# Antibody Fv variants against ribosomal protein uS9

A loop glutamate, contacted by both antibody chains, was the most distinctive residue of the site modelled on small ribosomal subunit protein uS9 from Exiguobacterium sp. All structures and effects reported here were computed by structure prediction, not measured.

Target sequence: MADVRYYGTGRRKHSVARVHLVAGDGKVVVNGRDISEYFGHETLIMMAKSPLVLTETEGKYDVIVNVNGGGYTGQAGAIRHGVSRALLQADPEFRPSLKEKGFLTRDARMKERKKYGLKAARRAPQFSKR

Starting Fv: VH: EVQLVQSGAEVKKPGESLKISCKGSGYDFTTYHIGWVRQMPGKGLEWMGMIHPPYGFIYYSEKFKVQVTISADKSISTAYLQWSSLKASDTAMYYCARSPWGRSLKFDYWGQGTLVTVSS VL: DIVMTQTPLSLSVTPGQPASISCRSSQSLLRSGGRTYLHWYLQKPGQSPQLLIYEVSNRASGVPDRFSGSGSGTDFTLKISRVEAEDVGVYYCMQRWLGTATFGQGTKVEIK

Co-folded model of the target and the binder:
């Protein structure tokens, strides 16, 4: 029987993801379907899984997601957020890495800097301080 | 058969740039980190950093983070270690090694090493 | 920032006799889920390092069972029950966590 579950809710625009992490070998199931079948686009799959890759935990957990609302891009972002919050429940040591990449916020890119896109905001190759 | 094949030995002068390579074969390059390890003459192993080729996450040792650049080109299964300006103290053997991500976090296969000699 | 300290740094062993190498970390290596990512490597003369033991006590493929690892927390040991000529080289412990890794200084094992 699977022992320990970690839970996180993630949100992006109109999308809400409820995420469970259970001990396993890296399966990711979204609304009852394998993630690669659900999204169909590698970019969205990578977005959703990026917190597991960042924390080097991808092969440690199976990920079970129920997501609704919004489009697929919003859903992938909601999953990323929910996975990140579930990982914090699993180990608080993940917080600095997850925070640095902006994975603990709903949409770090929704700030005026995204619409803004000016050279000042990209003077250092990516972003100013957050 | 899993192999990590590194570029050949280099003899350089201080101030010159250098980019050495590590090509993986016999496995799915995109499922492993590639790490870089320095061994100065007569000394022990020092971890320099590593890269996750598909996502481009790069991790540097504090000692090396401003001294080298780590990169990868997953389309040719190759990782790189690069200096913009070599110093004599960069004379060393440089190894690449792969690490499975997600479970054991071990360096299970190593390249043959690239000897870099920097002399004034 | 984790420091790995090996003792002894050099070891001269009569063939067929046991050898023991200690590795100590500056902080606990116990991680979430009870895992400890402490590994042992051997670098034979003129060769690249090779994995011997992973996660404290698991032998890598092809490693003879005369090699064993043990320990927990901050203290770890590699034992060779009967040292053979092919075991000559430098042994390293290494820890890895959250995108970082640290090697011990190495222990040179020689046959006397």
């Amino acid at each position: 029987m699977a022992d320990v579950r970690y839970y996180g809710t993630g949100r992006r625009k109109h999308s809400v993801a409820r995420v469970h992490l259970v001990a396993g070998d890296g399966k990711v199931v979204v609304n009852g379907r394998d993630i690669s079948e659900y999204f169909g686009h590698e970019t969205l799959i990578m977005m959703a899984k990026s917190p597991l890759v960042l924390t080097e935990t991808e092969g440690k957990y199976d990920v079970i997601v129920n997501v609704n609302g919004g489009g697929y891009t919003g859903q992938a972002g909601a999953i990323r957020h929910g996975v990140s919050r579930a990982l914090l429940q699993a180990d608080p040591e993940f917080r600095p890495s997850l925070k640095e990449k902006g994975f603990l916020t709903r949409d770090a890119r929704m700030k005026e800097r995204k619409k803004y896109g000016l050279k000042a905001a990209r003077r250092a190759p990516q972003f100013s301080k957050r | 058969e899993v192999q990590l094949v590194q570029s050949g030995a280099e003899v350089k002068k201080p101030g010159e740039s250098l980019k050495i390579s590590c090509k993986g074969s016999g496995y799915d390059f995109t499922t492993y980190h590639i790490g870089w390890v320095r061994q100065m003459p007569g000394k022990g192993l020092e971890w320099m950093g590593m890269i996750h080729p598909p996502y481009g996450f790069i991790y540097y040792s504090e000692k090396f983070k401003v001294q080298v650049t780590i990169s990868a080109d997953k389309s040719i299964s190759t990782a790189y270690l690069q200096w913009s300006s070599l110093k004599a103290s960069d004379t060393a053997m440089y190894y690449c090694a792969r690490s499975p991500w997600g479970r054991s976090l071990k360096f299970d296969y190593w390249g043959q090493g690239t000897l870099v000699t920097v002399s004034s | 920032d984790i420091v790995m300290t090996q003792t002894p740094l050099s070891l001269s062993v009569t063939p067929g006799q046991p050898a023991s190498i200690s590795c100590r970390s500056s902080q606990s290596l116990l991680r979430s889920g009870g895992r400890t990512y402490l590994h042992w490597y051997l670098q034979k003369p003129g060769q690249s390092p090779q994995l011997l033991i992973y996660e404290v006590s698991n032998r890598a493929s092809g490693v003879p069972d005369r090699f064993s690892g043990s320990g927990s927390g901050t203290d770890f040991t590699l034992k060779i029950s009967r040292v053979e000529a092919e075991d000559v080289g430098v042994y390293y412990c290494m820890q890895r966590w959250l995108g970082t890794a640290t090697f011990g200084q190495g222990t040179k094992v020689e046959i006397k």

Binder residues carry the prefix H: (heavy chain) or L: (light chain), and unprefixed residues belong to the target. Numbering is sequential along each chain and follows no antibody scheme.

At the start, that glutamate, E56, was surrounded by H:H33, H:L105, L:R96 and L:G99. On one side, CDR-H2 covered a helix bearing M46, S50, V53 and L54. On the other, the light chain met D91, E93 and F94. Each step made one replacement in the working design, the best variant up to that point, and was compared with it.

## Step 1: H:P54->G

With H:P54->G in CDR-H2, predicted binding improved. Proline and glycine both only grazed M46, while elsewhere H:W101 gained a contact with D25. Proline restricts backbone geometry, so its removal may have let the loop settle more favorably, although the local contacts showed no difference. The glycine was carried forward.

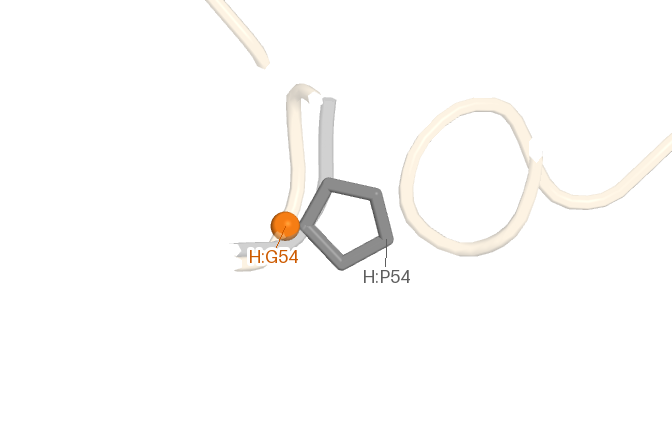
The H:P54->G site, with no target residue near enough to draw; close-ups show the old side chain in gray, the new one in orange and any target residues in blue. In every panel, a dashed line is a polar contact in that particular model; some don't hold up in repeat predictions, and the text doesn't count them.

## Step 2: H:R103->K

Computed affinity following H:R103->K turned out higher. In CDR-H3, the arginine had rested against G59 and hydrogen-bonded to the backbone of G24. Lysine preserved the positive charge and the G59 contact but gave up the hydrogen bond, so the contacts did not explain the gain. Lysine entered the working design.

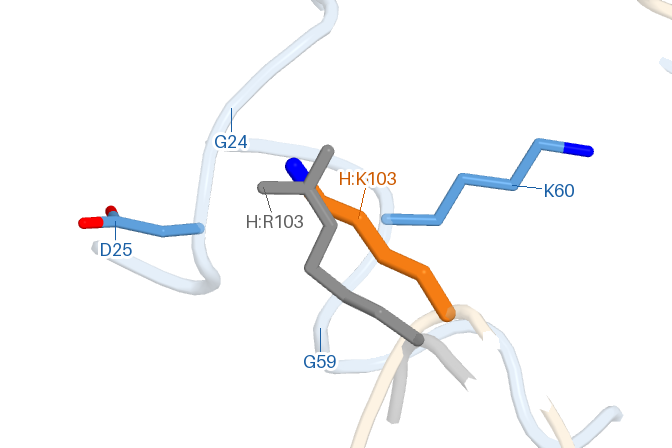
H:R103->K beside target residues G24, D25, G59 and K60.

## Step 3: H:F57->V

The H:F57->V variant was predicted to engage the target far less strongly than the working design did. This CDR-H2 phenylalanine had lain against V53, L54, K101 and F103, a largely nonpolar patch. With valine, the binder could not be placed reliably. The short, branched side chain probably could not span the surface covered by the ring, and phenylalanine was retained.

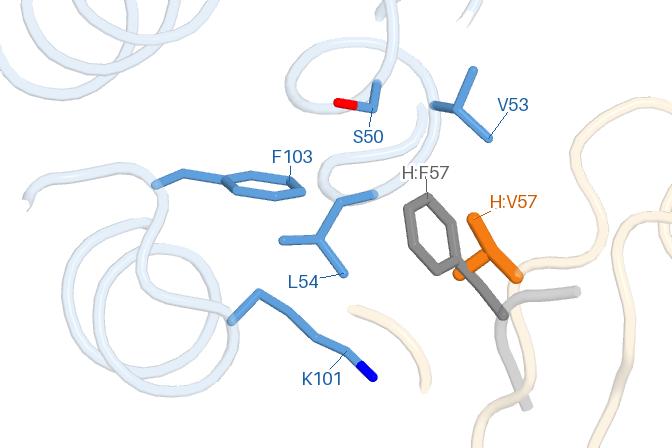
H:F57->V with target residues S50, V53, L54, K101 and F103.

## Step 4: H:G54->I

Carrying H:G54->I, the modelled binder held the target about as tightly as the working design. Isoleucine made fuller contact with M46 than glycine had, and the binding pose shifted. The similar result for such different residues suggested that the earlier gain came from losing proline more than from small size. Glycine stayed.

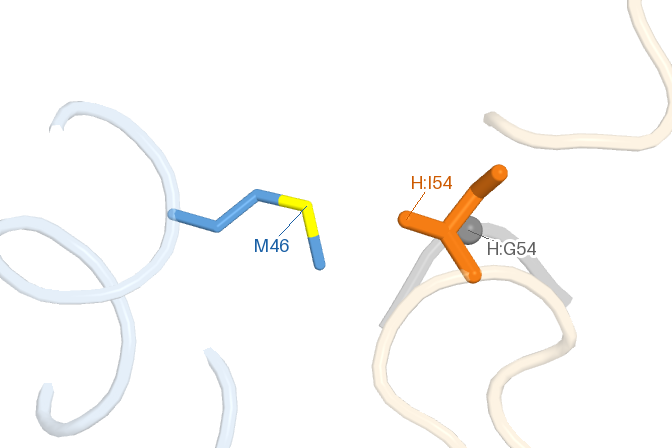
H:G54->I next to target residue M46.

## Step 5: H:Y59->I

The replacement H:Y59->I weakened predicted affinity. The CDR-H2 tyrosine had formed a hydrogen bond with the backbone of L54, whereas isoleucine made no persistent contact with the target. Being shorter and entirely nonpolar, it presumably lacked both the reach and the chemistry for that bond. Tyrosine was kept.

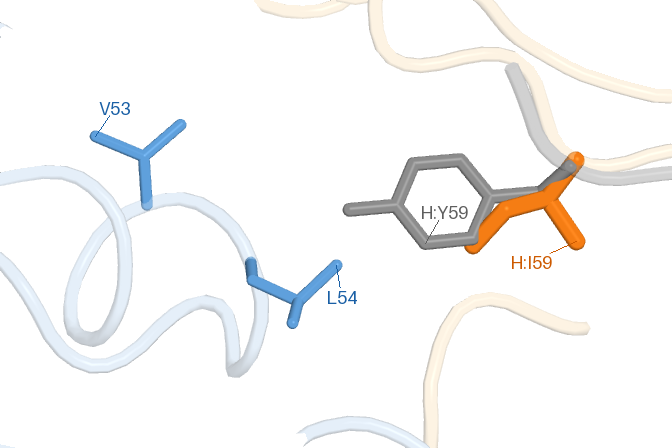
H:Y59->I with target residues V53 and L54.

## Step 6: L:G33->D

In the case of L:G33->D, computed binding improved. Glycine at this CDR-L1 position had made no lasting contact, while aspartate formed a salt bridge with K60 in the target loop. Pairing these opposite charges apparently outweighed the accompanying loss of contact between H:W101 and E58. The aspartate was adopted.

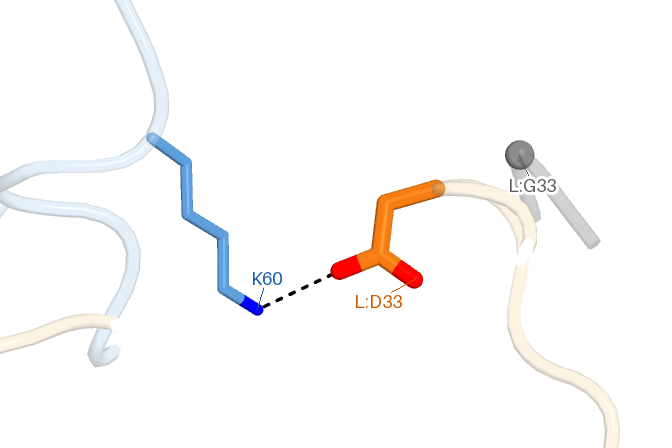
L:G33->D beside target residue K60.

## Step 7: L:R96->S

Predicted affinity after L:R96->S was far lower. The CDR-L3 arginine had supplied the only salt bridge to E56, and the serine variant yielded no dependable model of the complex. A short, neutral side chain probably left the glutamate without a countercharge, which is costly for an acid enclosed in an interface. Arginine remained in place.

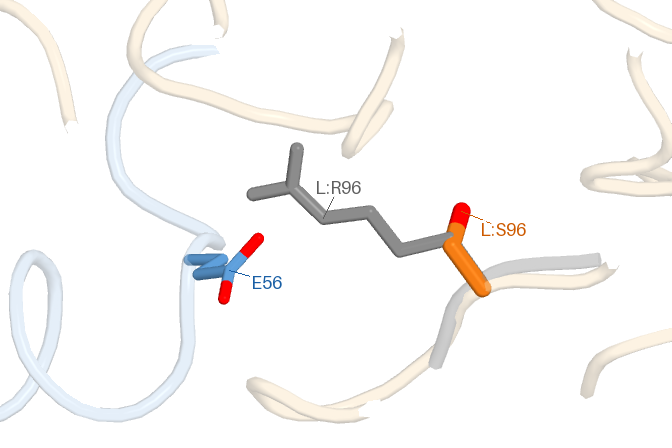
L:R96->S with target residue E56.

## Step 8: H:Y55->M

The H:Y55->M variant engaged the target less strongly in the prediction than the working design did. In CDR-H2, tyrosine had covered M46, S50 and V53 and hydrogen-bonded to the M46 backbone. Methionine touched the same residues plus K49 but lost the bond, and H:W101 picked up G59. A flexible chain seemed a poor substitute for a flat, rigid ring on this helix, despite the added contacts. The replacement was dropped.

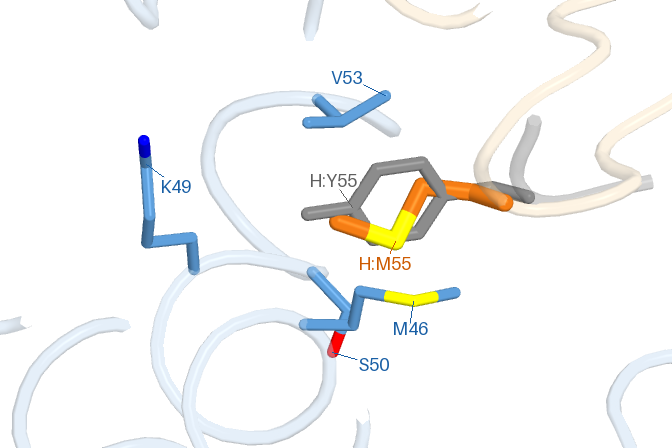
H:Y55->M with target residues M46, K49, S50 and V53.

## Step 9: L:Y37->W

With L:Y37->W, the binder was predicted to hold the target much more loosely. In the working design, this CDR-L1 tyrosine hydrogen-bonded to K60. Tryptophan found no consistent partner, and the binder shifted on the target. Its larger ring has no hydroxyl to accept a bond from lysine, so both bulk and lost polar pairing may have contributed. Tyrosine was retained.

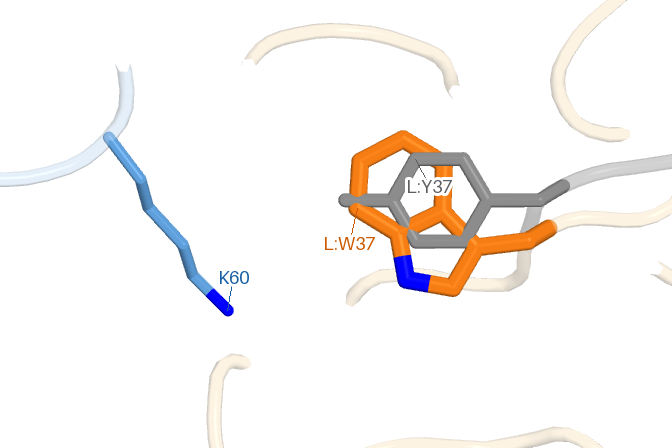
L:Y37->W near target residue K60.

## Step 10: H:H33->R

The replacement H:H33->R improved modelled affinity. Histidine in CDR-H1 had simply rested against E56. Arginine kept that contact, formed salt bridges with E56 and E58, and hydrogen-bonded to the V53 backbone. In CDR-H3, H:W101 regained E58, and the H:G102 backbone formed hydrogen bonds with E58 and the backbone of G59. A long cationic side chain with several hydrogen-bond donors appeared well suited to this acidic loop, and it was carried forward.

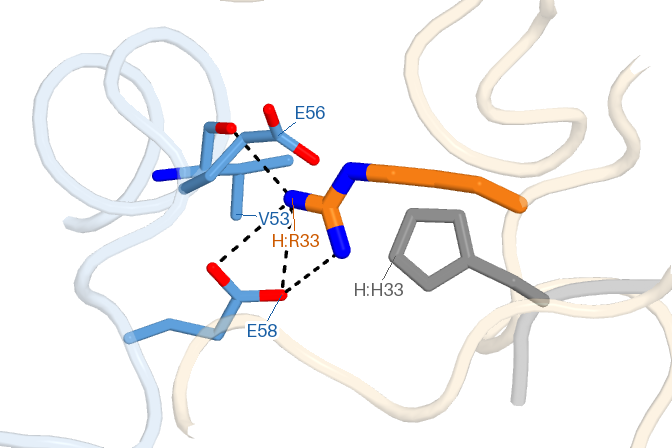
H:H33->R with target residues V53, E56 and E58.

## Step 11: H:F57->W

Under H:F57->W, predicted binding suffered. Tryptophan preserved the contacts with V53, L54, K101 and F103 and also reached S50. The penalty was smaller than with valine, which suggested that the patch favored an aromatic ring but accommodated the shape of phenylalanine better than the bulkier indole. The working design was unchanged.

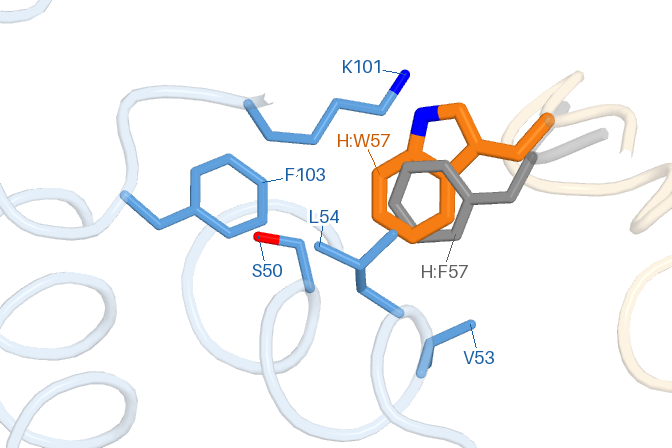
H:F57->W among target residues S50, V53, L54, K101 and F103.

## Step 12: H:K103->R

Computed affinity following the reversion H:K103->R was essentially unchanged. Lysine had by now come to lie against both G59 and K60. Arginine touched G59, hydrogen-bonded to the backbones of G24 and G59, and formed a salt bridge with D25, all without net benefit. The preference for lysine in step 2 thus seemed to depend on the rest of the design. Lysine was kept.

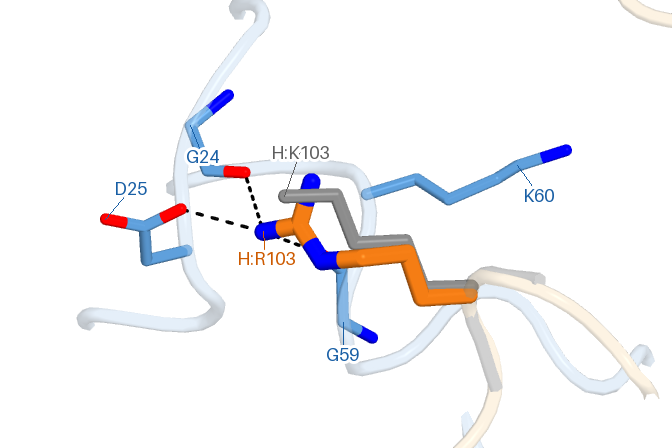
H:K103->R with target residues G24, D25, G59 and K60.

## Step 13: L:L98->F

The L:L98->F variant was expected to engage the target about as strongly as the working design did. Leucine in CDR-L3 had contacted E93 and F94. Phenylalanine held on to F94 and exchanged E93 for L54, T55 and S97. Either nonpolar side chain appeared able to cover this region adequately, and leucine stayed.

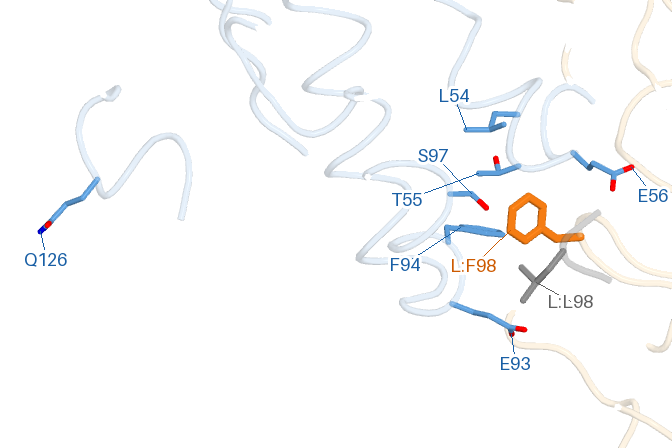
L:L98->F with nearby target residues, including L54, T55, E93, F94 and S97.

## Step 14: L:T100->N

Bearing L:T100->N, the binder held the target much as before in the prediction. Neither threonine nor asparagine maintained a target contact from this CDR-L3 position, consistent with a neutral exchange of small polar residues. Elsewhere, H:Y59 gained a hydrogen bond to the V53 backbone, with no evident benefit. The replacement was not adopted.

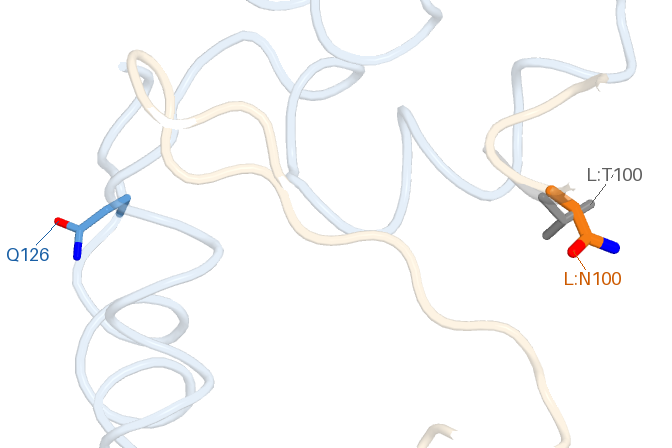
L:T100->N with target residue Q126.

## Step 15: H:F57->D

The replacement H:F57->D greatly weakened predicted affinity. Aspartate formed a salt bridge with K101 but gave up the ring's packing against V53, L54, K101 and F103, and H:K103 lost its contact with K60. The charge pair apparently could not repay the cost of placing a small acid on a mostly hydrophobic surface. Phenylalanine again remained.

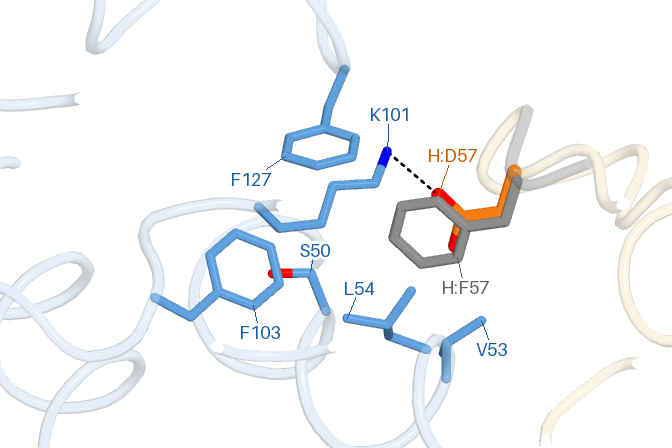
H:F57->D with target residues S50, V53, L54, K101, F103 and F127.

## Step 16: H:Y55->F

With H:Y55->F, modelled binding was largely unaffected. By this stage the tyrosine still covered M46, S50 and V53 but no longer hydrogen-bonded to M46. Phenylalanine covered the same residues and K49, while H:Y59 gained a bond to the V53 backbone. Together with the methionine result, obtained in an earlier working design, this suggested that the ring mattered more than the hydroxyl. Tyrosine was kept.

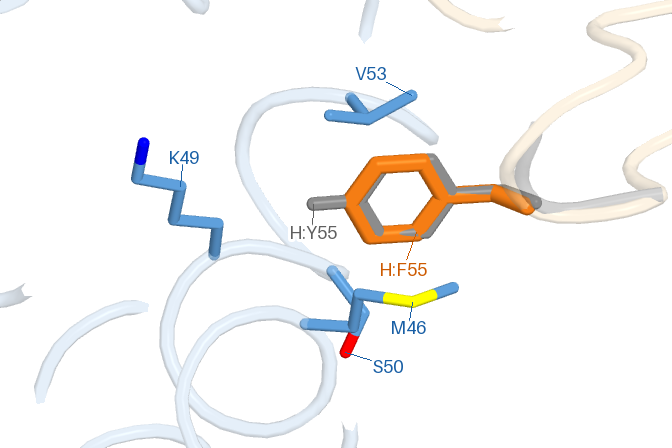
H:Y55->F alongside target residues M46, K49, S50 and V53.

## Step 17: H:G102->R

Predicted affinity following H:G102->R turned out about the same. The CDR-H3 glycine had made backbone hydrogen bonds to E58 and G59, whereas arginine had no stable contact. H:K103 also lost G59 and K60, while H:Y59 gained a bond to the V53 backbone. The contacts did not readily explain why these losses were tolerated. Glycine was retained.

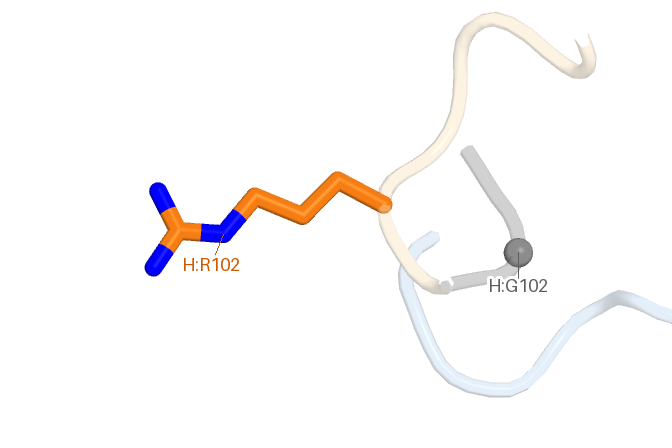
H:G102->R with the previous binder superimposed on the new pose and no target residue close enough to draw.

## The final design

The best design overall was the one reached in step 10, combining H:H33->R, H:P54->G, H:R103->K and L:G33->D. Its predicted binding was far stronger than that of the starting Fv, and its interface was modelled with confidence.

Final Fv: VH: EVQLVQSGAEVKKPGESLKISCKGSGYDFTTYRIGWVRQMPGKGLEWMGMIHPGYGFIYYSEKFKVQVTISADKSISTAYLQWSSLKASDTAMYYCARSPWGKSLKFDYWGQGTLVTVSS VL: DIVMTQTPLSLSVTPGQPASISCRSSQSLLRSDGRTYLHWYLQKPGQSPQLLIYEVSNRASGVPDRFSGSGSGTDFTLKISRVEAEDVGVYYCMQRWLGTATFGQGTKVEIK

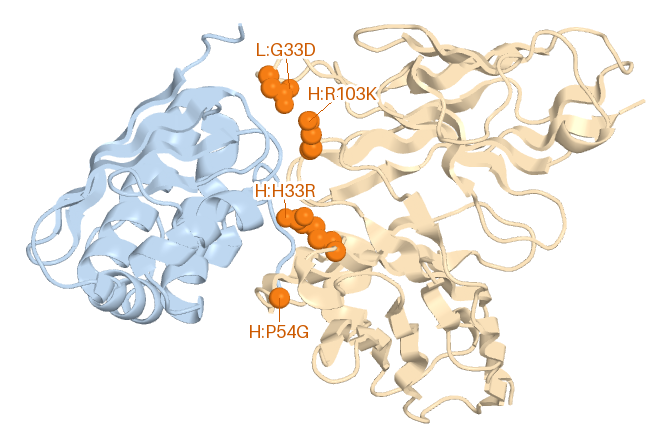
The whole final complex, with the target in pale blue, the binder in pale orange and the side chains that differ from the start as orange spheres.

## What the predictions favored

At the target loop from E56 to K60, the predictions favored complementary charges: arginine at L:96 for E56, arginine at H:33 for both E56 and E58, and aspartate at L:33 for K60. Tyrosines supplied hydrogen bonds from L:37 to K60 and from H:59 to the backbone of nearby L54.

On the helical surface, they favored aromatic rings of suitable size. Phenylalanine was the best residue tried at H:57, against V53, L54, K101 and F103, while tyrosine or phenylalanine served at H:55, against M46, S50 and V53. There was more latitude elsewhere, with glycine or isoleucine accepted at H:54, glycine or arginine at H:102, leucine or phenylalanine at L:98, threonine or asparagine at L:100 and, in the final design, lysine or arginine at H:103.

The choices most worth avoiding, by predicted affinity, were a small or acidic residue at H:57, serine at L:96 and tryptophan at L:37. Tryptophan at H:57, methionine at H:55, isoleucine at H:59 and proline at H:54 were also disfavored. Additional contacts alone did not ensure a gain, and the predictions favored side chains matched to their part of the site, with opposite charges at the loop and well-fitting rings on the helices.